The target was an Lrp/AsnC family transcriptional regulator from the Stenosarchaea group of archaea. The site, approached here by a nanobody, spanned two helical stretches, their adjoining loops and part of a strand.

Target sequence: MTVAYVLCVVSSGTEKETLDKLSQYDGVTDSFIVYGEYDIVLKIEVDSTDELRKFMTDVVRNIPAIERTTTLITI

Starting nanobody: QVQLVEYGGGSVQAGGYLRLSCVASGSDFPFVSMGWYRQAPGKERELVASITFFGTTDYADSVKGRFTISRDNAKNTVYLQMNSLKPEDTAVYYCAAAVHKHEDYLYWGQGTQVTVSS

The two are predicted to dock like this:
């Protein structure tokens, strides 16, 4: 079990659409639009860091509205 | 413009095996879930197996332990390994894919015939 938080900066006005798309994946157990340096916070619960990496490469990085991300993996 | 194409159907004797694959095209993102359904003549289409992006699986009781679903998210491809086939497994097998986490499958393949003879 890997628990991670992915913090996203997205293009202005795309927050709801981006959050709605990301929340469709069952490993995304919580998602929030936030104010501050980041626009979206995802809580991700998956079996391994390899599954997290696949989510980042296959889903997150294919969303043009996402400008950058920071990933925090819990210990 | 999303298309699902099934491969690997055919005829086999009881106790045999087949491996189905379904290749999706026309989607920019991996599907939230993919699965296999089957329909025998005169019966309703039933779920055989499903798998989510993160690999959570579900199987019909009648195939559990004999069939294995897997997927390749990068290729939007789902596989069904069917072992220990029985005549009651005879059906048209359909690939299905969903973009939403609720169980509405929006995309379906044309189906591939699987025939298991005694």
């Amino acid at each position: 079990m890997t628990v991670a938080y992915v913090l996203c900066v997205v293009s202005s006005g795309t927050e709801k659409e981006t959050l709605d798309k990301l929340s469709q994946y069952d490993g995304v157990t919580d998602s929030f639009i936030v104010y501050g340096e980041y626009d979206i916070v995802l809580k991700i619960e998956v079996d391994s860091t390899d599954e997290l990496r696949k989510f980042m490469t296959d889903v997150v990085r294919n969303i043009p509205a996402i400008e950058r991300t920071t990933t925090l993996i819990t210990i | 413009q999303v298309q699902l194409v099934e491969y690997g159907g055919g005829s086999v004797q009881a106790g045999g095996y087949l491996r189905l694959s379904c290749v999706a095209s026309g989607s920019d993102f991996p599907f939230v879930s993919m699965g296999w359904y089957r329909q025998a003549p005169g019966k309703e289409r039933e779920l055989v197996a499903s798998i989510t992006f993160f690999g959570t699986t579900d199987y019909a009781d009648s195939v559990k332990g004999r069939f294995t679903i897997s997927r390749d998210n990068a290729k939007n491809t789902v596989y069904l390994q069917m072992n220990s086939l029985k005549p009651e497994d005879t059906a048209v097998y359909y690939c299905a894919a969903a973009v939403h986490k609720h169980e509405d499958y929006l995309y379906w393949g044309q189906g591939t015939q699987v025939t298991v003879s005694s």

Numbering runs sequentially along each chain, not by an antibody scheme. All structures and binding outcomes here were computed, and none was measured.

In the starting nanobody, CDR1 residues F29, P30 and V32 lay against the target's two helical regions. In CDR2, F53 and F54 covered the target's Y25 and F55, while T52 and T56 hydrogen-bonded to its D26. The backbone of K101, in CDR3, bonded to target Q24.

## Variant 1: V32F

Replacing the nanobody's V32 with phenylalanine was predicted to destabilize the complex severely. Valine had rested against target Q24 and Y25, whereas the variant could not be placed reliably on the target. The ring may have been too large for that space.

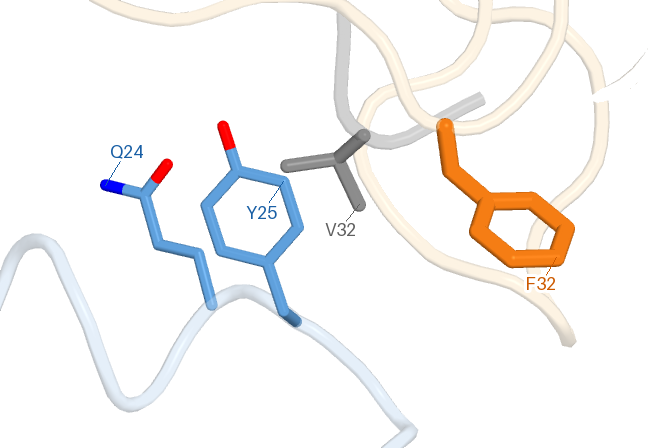
V32F beside target Q24 and Y25, with the old side chain gray, the new one orange and target residues blue. Throughout, dashed lines are the polar contacts of just the one model drawn; the text goes by what most predictions agree on, which may be fewer bonds.

## Variant 2: V32P

Proline at the same position was predicted to stabilize the complex greatly, and this became the running best. It touched target Q24 and Y25 just as valine had, and nearby P30 even lost contact with target V59, so the contacts do not explain the gain. Proline restricts the backbone and may have held CDR1 in a suitable shape without adding bulk.

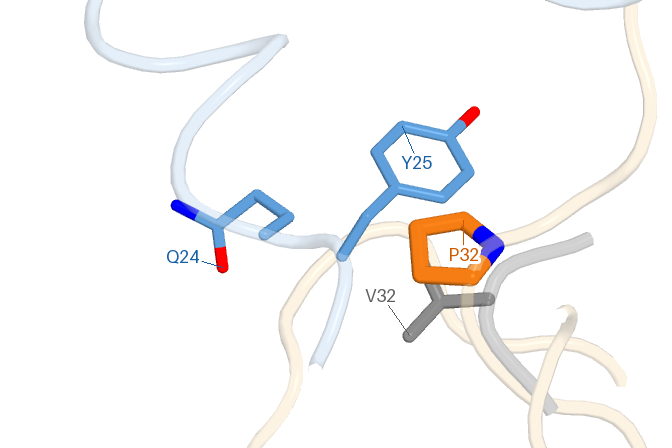
V32P beside target Q24 and Y25.

## Variant 3: F53Y/A98S

Together, F53Y in CDR2 and A98S in CDR3 were predicted to stabilize the complex, and both were carried forward. Y53 kept its ring against target Y25, F55 and D58, gave up K54 and V59, and added a hydrogen bond to D58. A hydroxyl suits a carboxylate at the edge of an aromatic patch. Position 98 had no lasting target contact before or after, making tyrosine the likelier contributor, though the two were not separated.

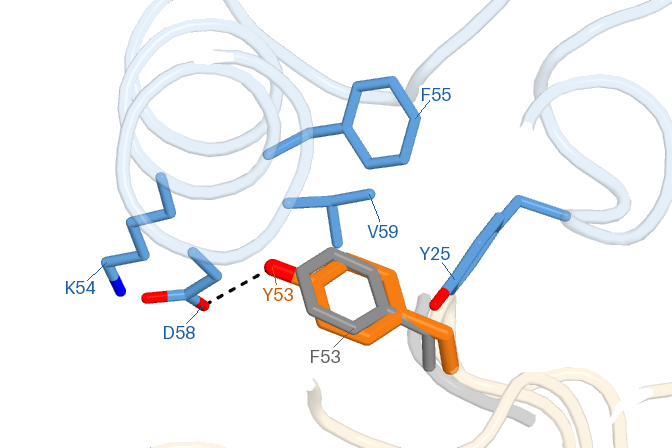
F53Y among target Y25, K54, F55, D58 and V59.

## Variant 4: P30F/Y53F

The prediction for P30F/Y53F was a less stable complex. F30 preserved proline's backbone bond to target Y25 and its contact with D58, but F53 could not hydrogen-bond to D58. The nanobody's F29 also came away from target K21, V59 and I63. Either the missing hydroxyl or a shifted CDR1 could have been responsible.

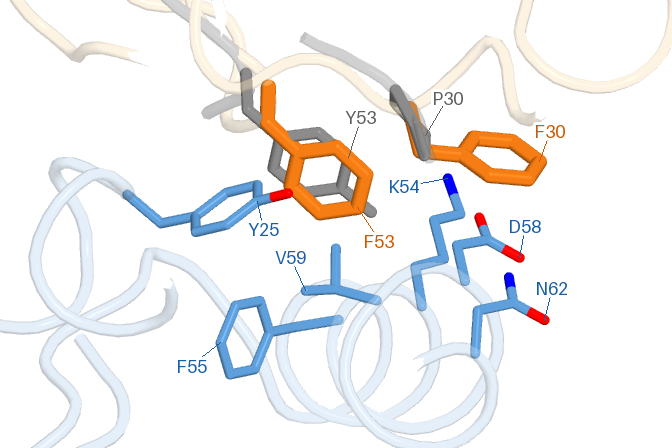
P30F and Y53F with target Y25, F55, D58 and V59.

## Variant 5: F29S/F54Y

Combining F29S with F54Y was predicted to destabilize the complex. F29 had lain against target K21, V59, N62 and I63, while serine only grazed the surface. Y54 lost target F55 but formed hydrogen bonds to D26, through its own backbone, and to the backbone of E51. These bonds may not have repaid the loss of nonpolar contact at 29.

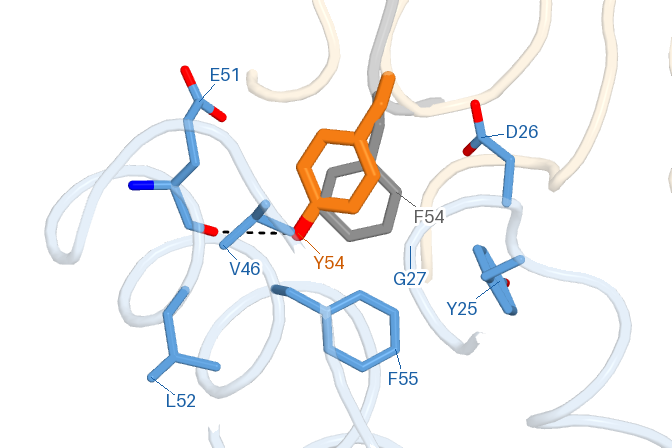
F54Y near target D26, G27, V46, E51 and F55.

## Variant 6: F29I/F54L

F29I/F54L, which exchanged the same two rings for aliphatic side chains, was predicted to stabilize the complex and became the running best. I29 retained target V59 and N62 but released K21 and I63. L54 kept target D26, G27 and V46, lost F55, and gained a backbone hydrogen bond to D26. The backbone of nanobody D28 also bonded to target N62.

Both bonds had appeared in variant 5, so they alone seem insufficient. Keeping compact hydrophobic side chains alongside them may have mattered.

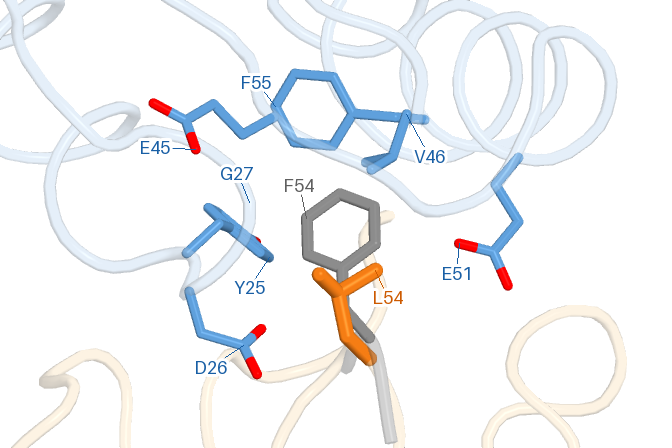
F54L near target D26, G27, V46 and F55.

## Variant 7: L54F

Restoring phenylalanine at 54 left predicted stability essentially unchanged. The ring regained target F55 and nanobody T56 bonded to target D26, while the two new backbone bonds disappeared. This apparently even trade suggests that F29I had supplied most of the previous gain. L54 stayed.

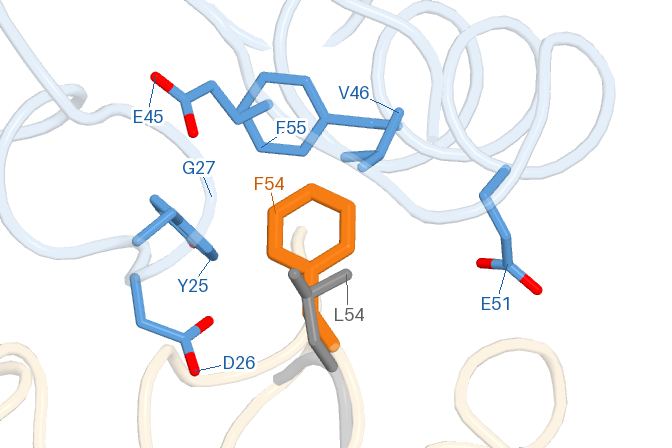
L54F with target D26, G27, V46 and F55.

## Variant 8: Y53M

Methionine in place of Y53 was predicted to destabilize the complex sharply. It touched the same nonpolar target residues, Y25, F55 and V59, but lost the hydrogen bond to D58. Nanobody N73 bonded to D58 instead, while D28, I29 and L54 each lost a contact. A flexible hydrophobic chain was apparently a poor substitute for a rigid ring bearing a hydroxyl.

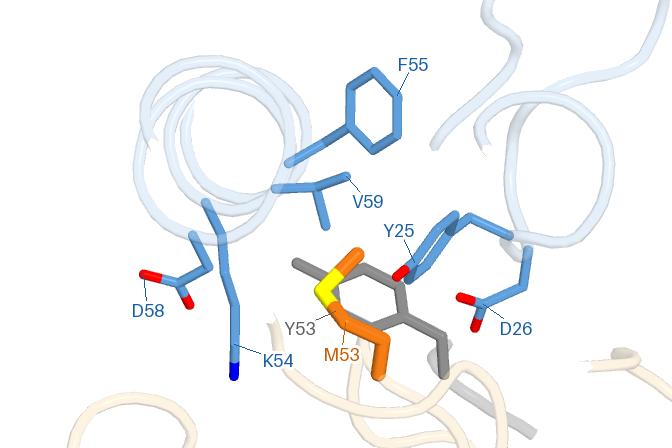
Y53M among target Y25, F55, D58 and V59.

## Variant 9: H100T

In CDR3, H100T made no appreciable difference to predicted stability. Histidine had only brushed target Q24, and threonine settled against it, but that closer contact seemed to count for little. The replacement was not kept.

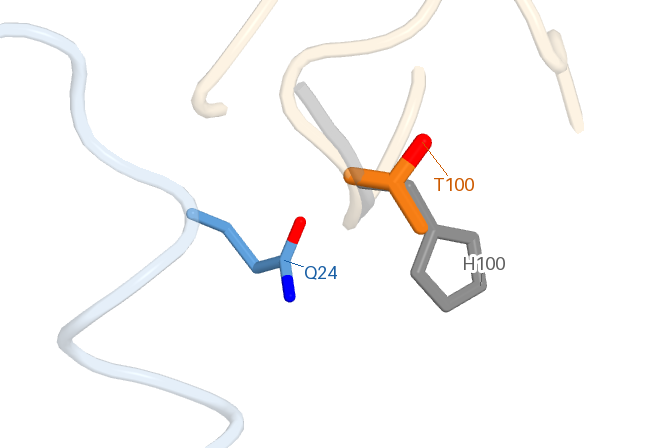
H100T beside target Q24.

## Variant 10: L54F/V99N

Pairing L54F with V99N was predicted neither to stabilize nor to destabilize the complex. F54 again exchanged a backbone bond to target D26 for contact with F55, and CDR3 position 99 only skimmed target Q24 as either residue. Nanobody Y53 gained hydrogen bonds to the backbone of target K54 and F55, with no evident net benefit.

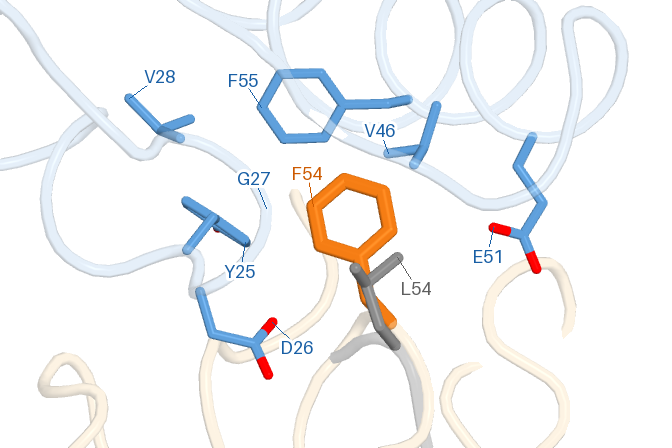
L54F near target D26, G27, V46 and F55.

## Variant 11: L54F/H100T

With L54F/H100T, predicted stability again matched the running best, which was retained. F54 reached target F55 and T100 leaned on target Q24, as each had alone. Two individually neutral replacements showed no sign of reinforcing each other.

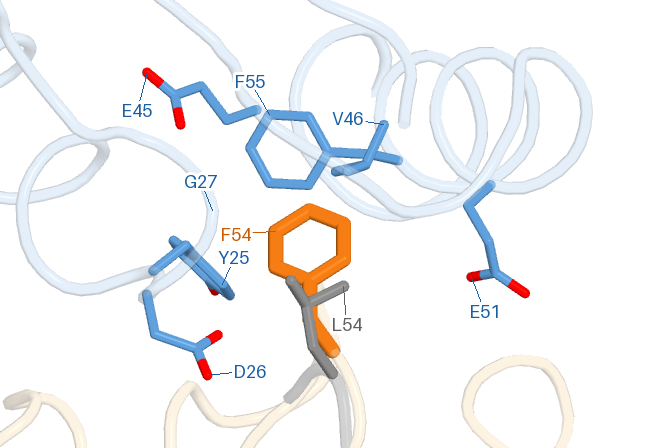
L54F beside target D26, G27, V46 and F55.

## Variant 12: T56R

The CDR2 replacement T56R was predicted to leave the complex about as stable as before. Arginine might be expected to pair with the target's acidic D26, but like threonine it made only glancing contact. Placing opposite charges near each other does not guarantee a salt bridge.

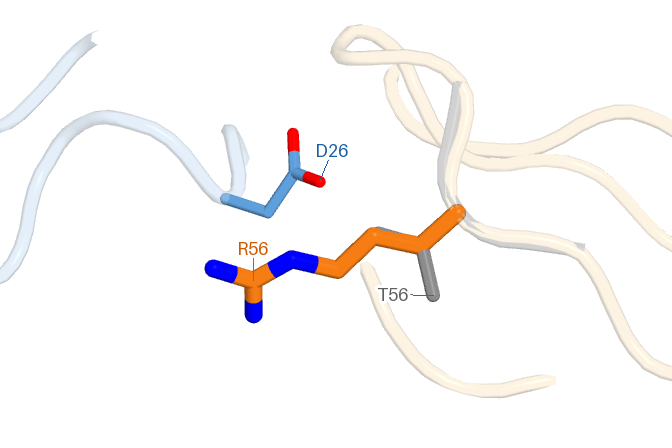
T56R beside target D26.

## Variant 13: I29Y/P32I

A large destabilization was predicted for I29Y/P32I, both in CDR1. Y29 traded target V59 for K21 and I63 and hydrogen-bonded to the backbone of N62. I32 kept proline's contacts with target Q24 and Y25, while nanobody Y53 lost target V59. Removing proline's constraint would fit variant 2, but the bulkier residue at 29 could also have contributed.

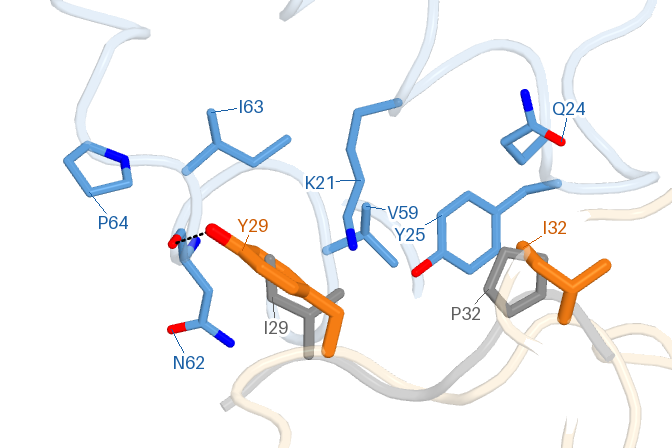
I29Y and P32I with target K21, Q24, Y25, V59, N62 and I63.

## Variant 14: E103P

Introducing proline at E103 in CDR3 had little effect on predicted stability, and it was not adopted. Neither residue consistently reached the target. Nanobody I29 picked up target K21, apparently to little effect.

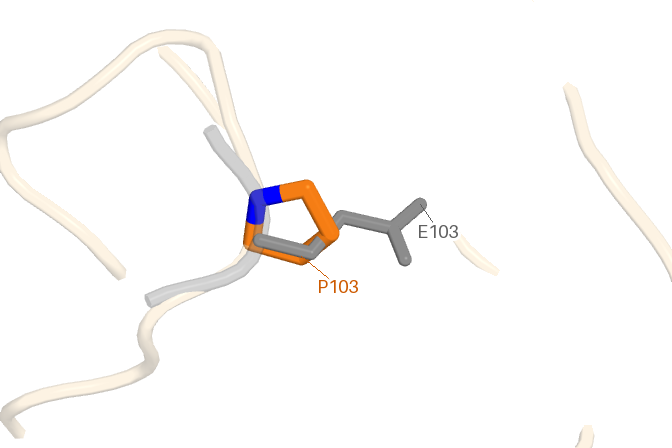
E103P, with no target residue close enough to be drawn.

## Variant 15: I29N/T52R

The I29N/T52R pair was predicted to destabilize the complex. N29 replaced isoleucine's packing with hydrogen bonds to target K21 and the backbone of D58 and V59. R52 still touched target D26 but lost threonine's hydrogen bond to it. That loss may have hurt, as may the cost of stripping water from a polar residue at 29.

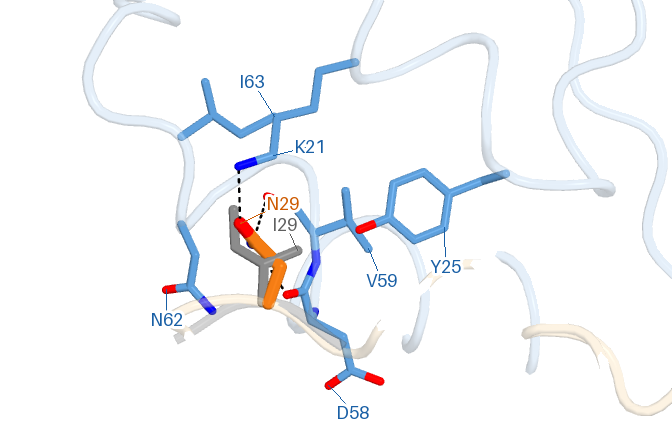
I29N among target K21, D58, V59 and N62.

## Variant 16: P30Y/L54H

P30Y together with L54H was predicted to destabilize the complex drastically. P30 had sat against target Y25 and D58, and L54 against D26, G27 and V46. The variant yielded no dependable bound structure, so a disturbed CDR1 and an unsuitable polar ring at 54 remain only possibilities.

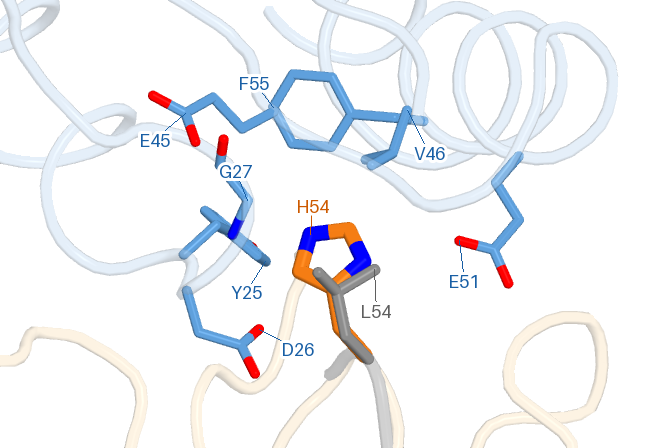
L54H laid onto the earlier design's pose, near target D26, G27, V46 and F55.

## What this target wants

The best design overall was variant 6, carrying F29I/P32 in CDR1 (the latter from V32P), F53Y/F54L in CDR2 and A98S in CDR3. It was predicted to form a far more stable complex than the starting nanobody, with a confidently modelled interface.

Final sequence: QVQLVEYGGGSVQAGGYLRLSCVASGSDIPFPSMGWYRQAPGKERELVASITYLGTTDYADSVKGRFTISRDNAKNTVYLQMNSLKPEDTAVYYCAASVHKHEDYLYWGQGTQVTVSS

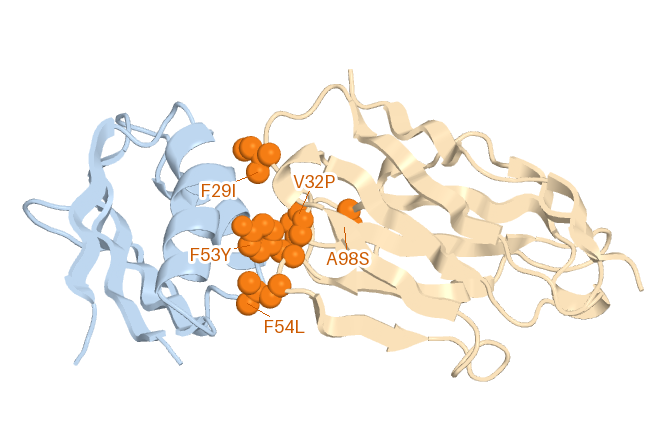
The whole final complex, with the target pale blue, the nanobody pale orange and side chains that differ from the start as orange spheres.

The predictions favor an interface carried by CDR1 and CDR2. The clearest preferences are proline at binder position 32, against target Q24 and Y25, and tyrosine at 53, covering target Y25, F55 and V59 while bonding to D58. Isoleucine suits position 29, beside target V59 and N62, and either leucine or phenylalanine serves at 54. The predictions also favor keeping P30 and T52, which hydrogen-bond to target Y25 and D26 respectively, though each was only replaced alongside another residue.

They disfavor a bulky ring at 32 and methionine at 53 and, less certainly, polar side chains at 29. The replacements tried at 56, 99, 100 and 103 offered nothing, and extra hydrogen bonds alone were no assurance of a more stable predicted complex.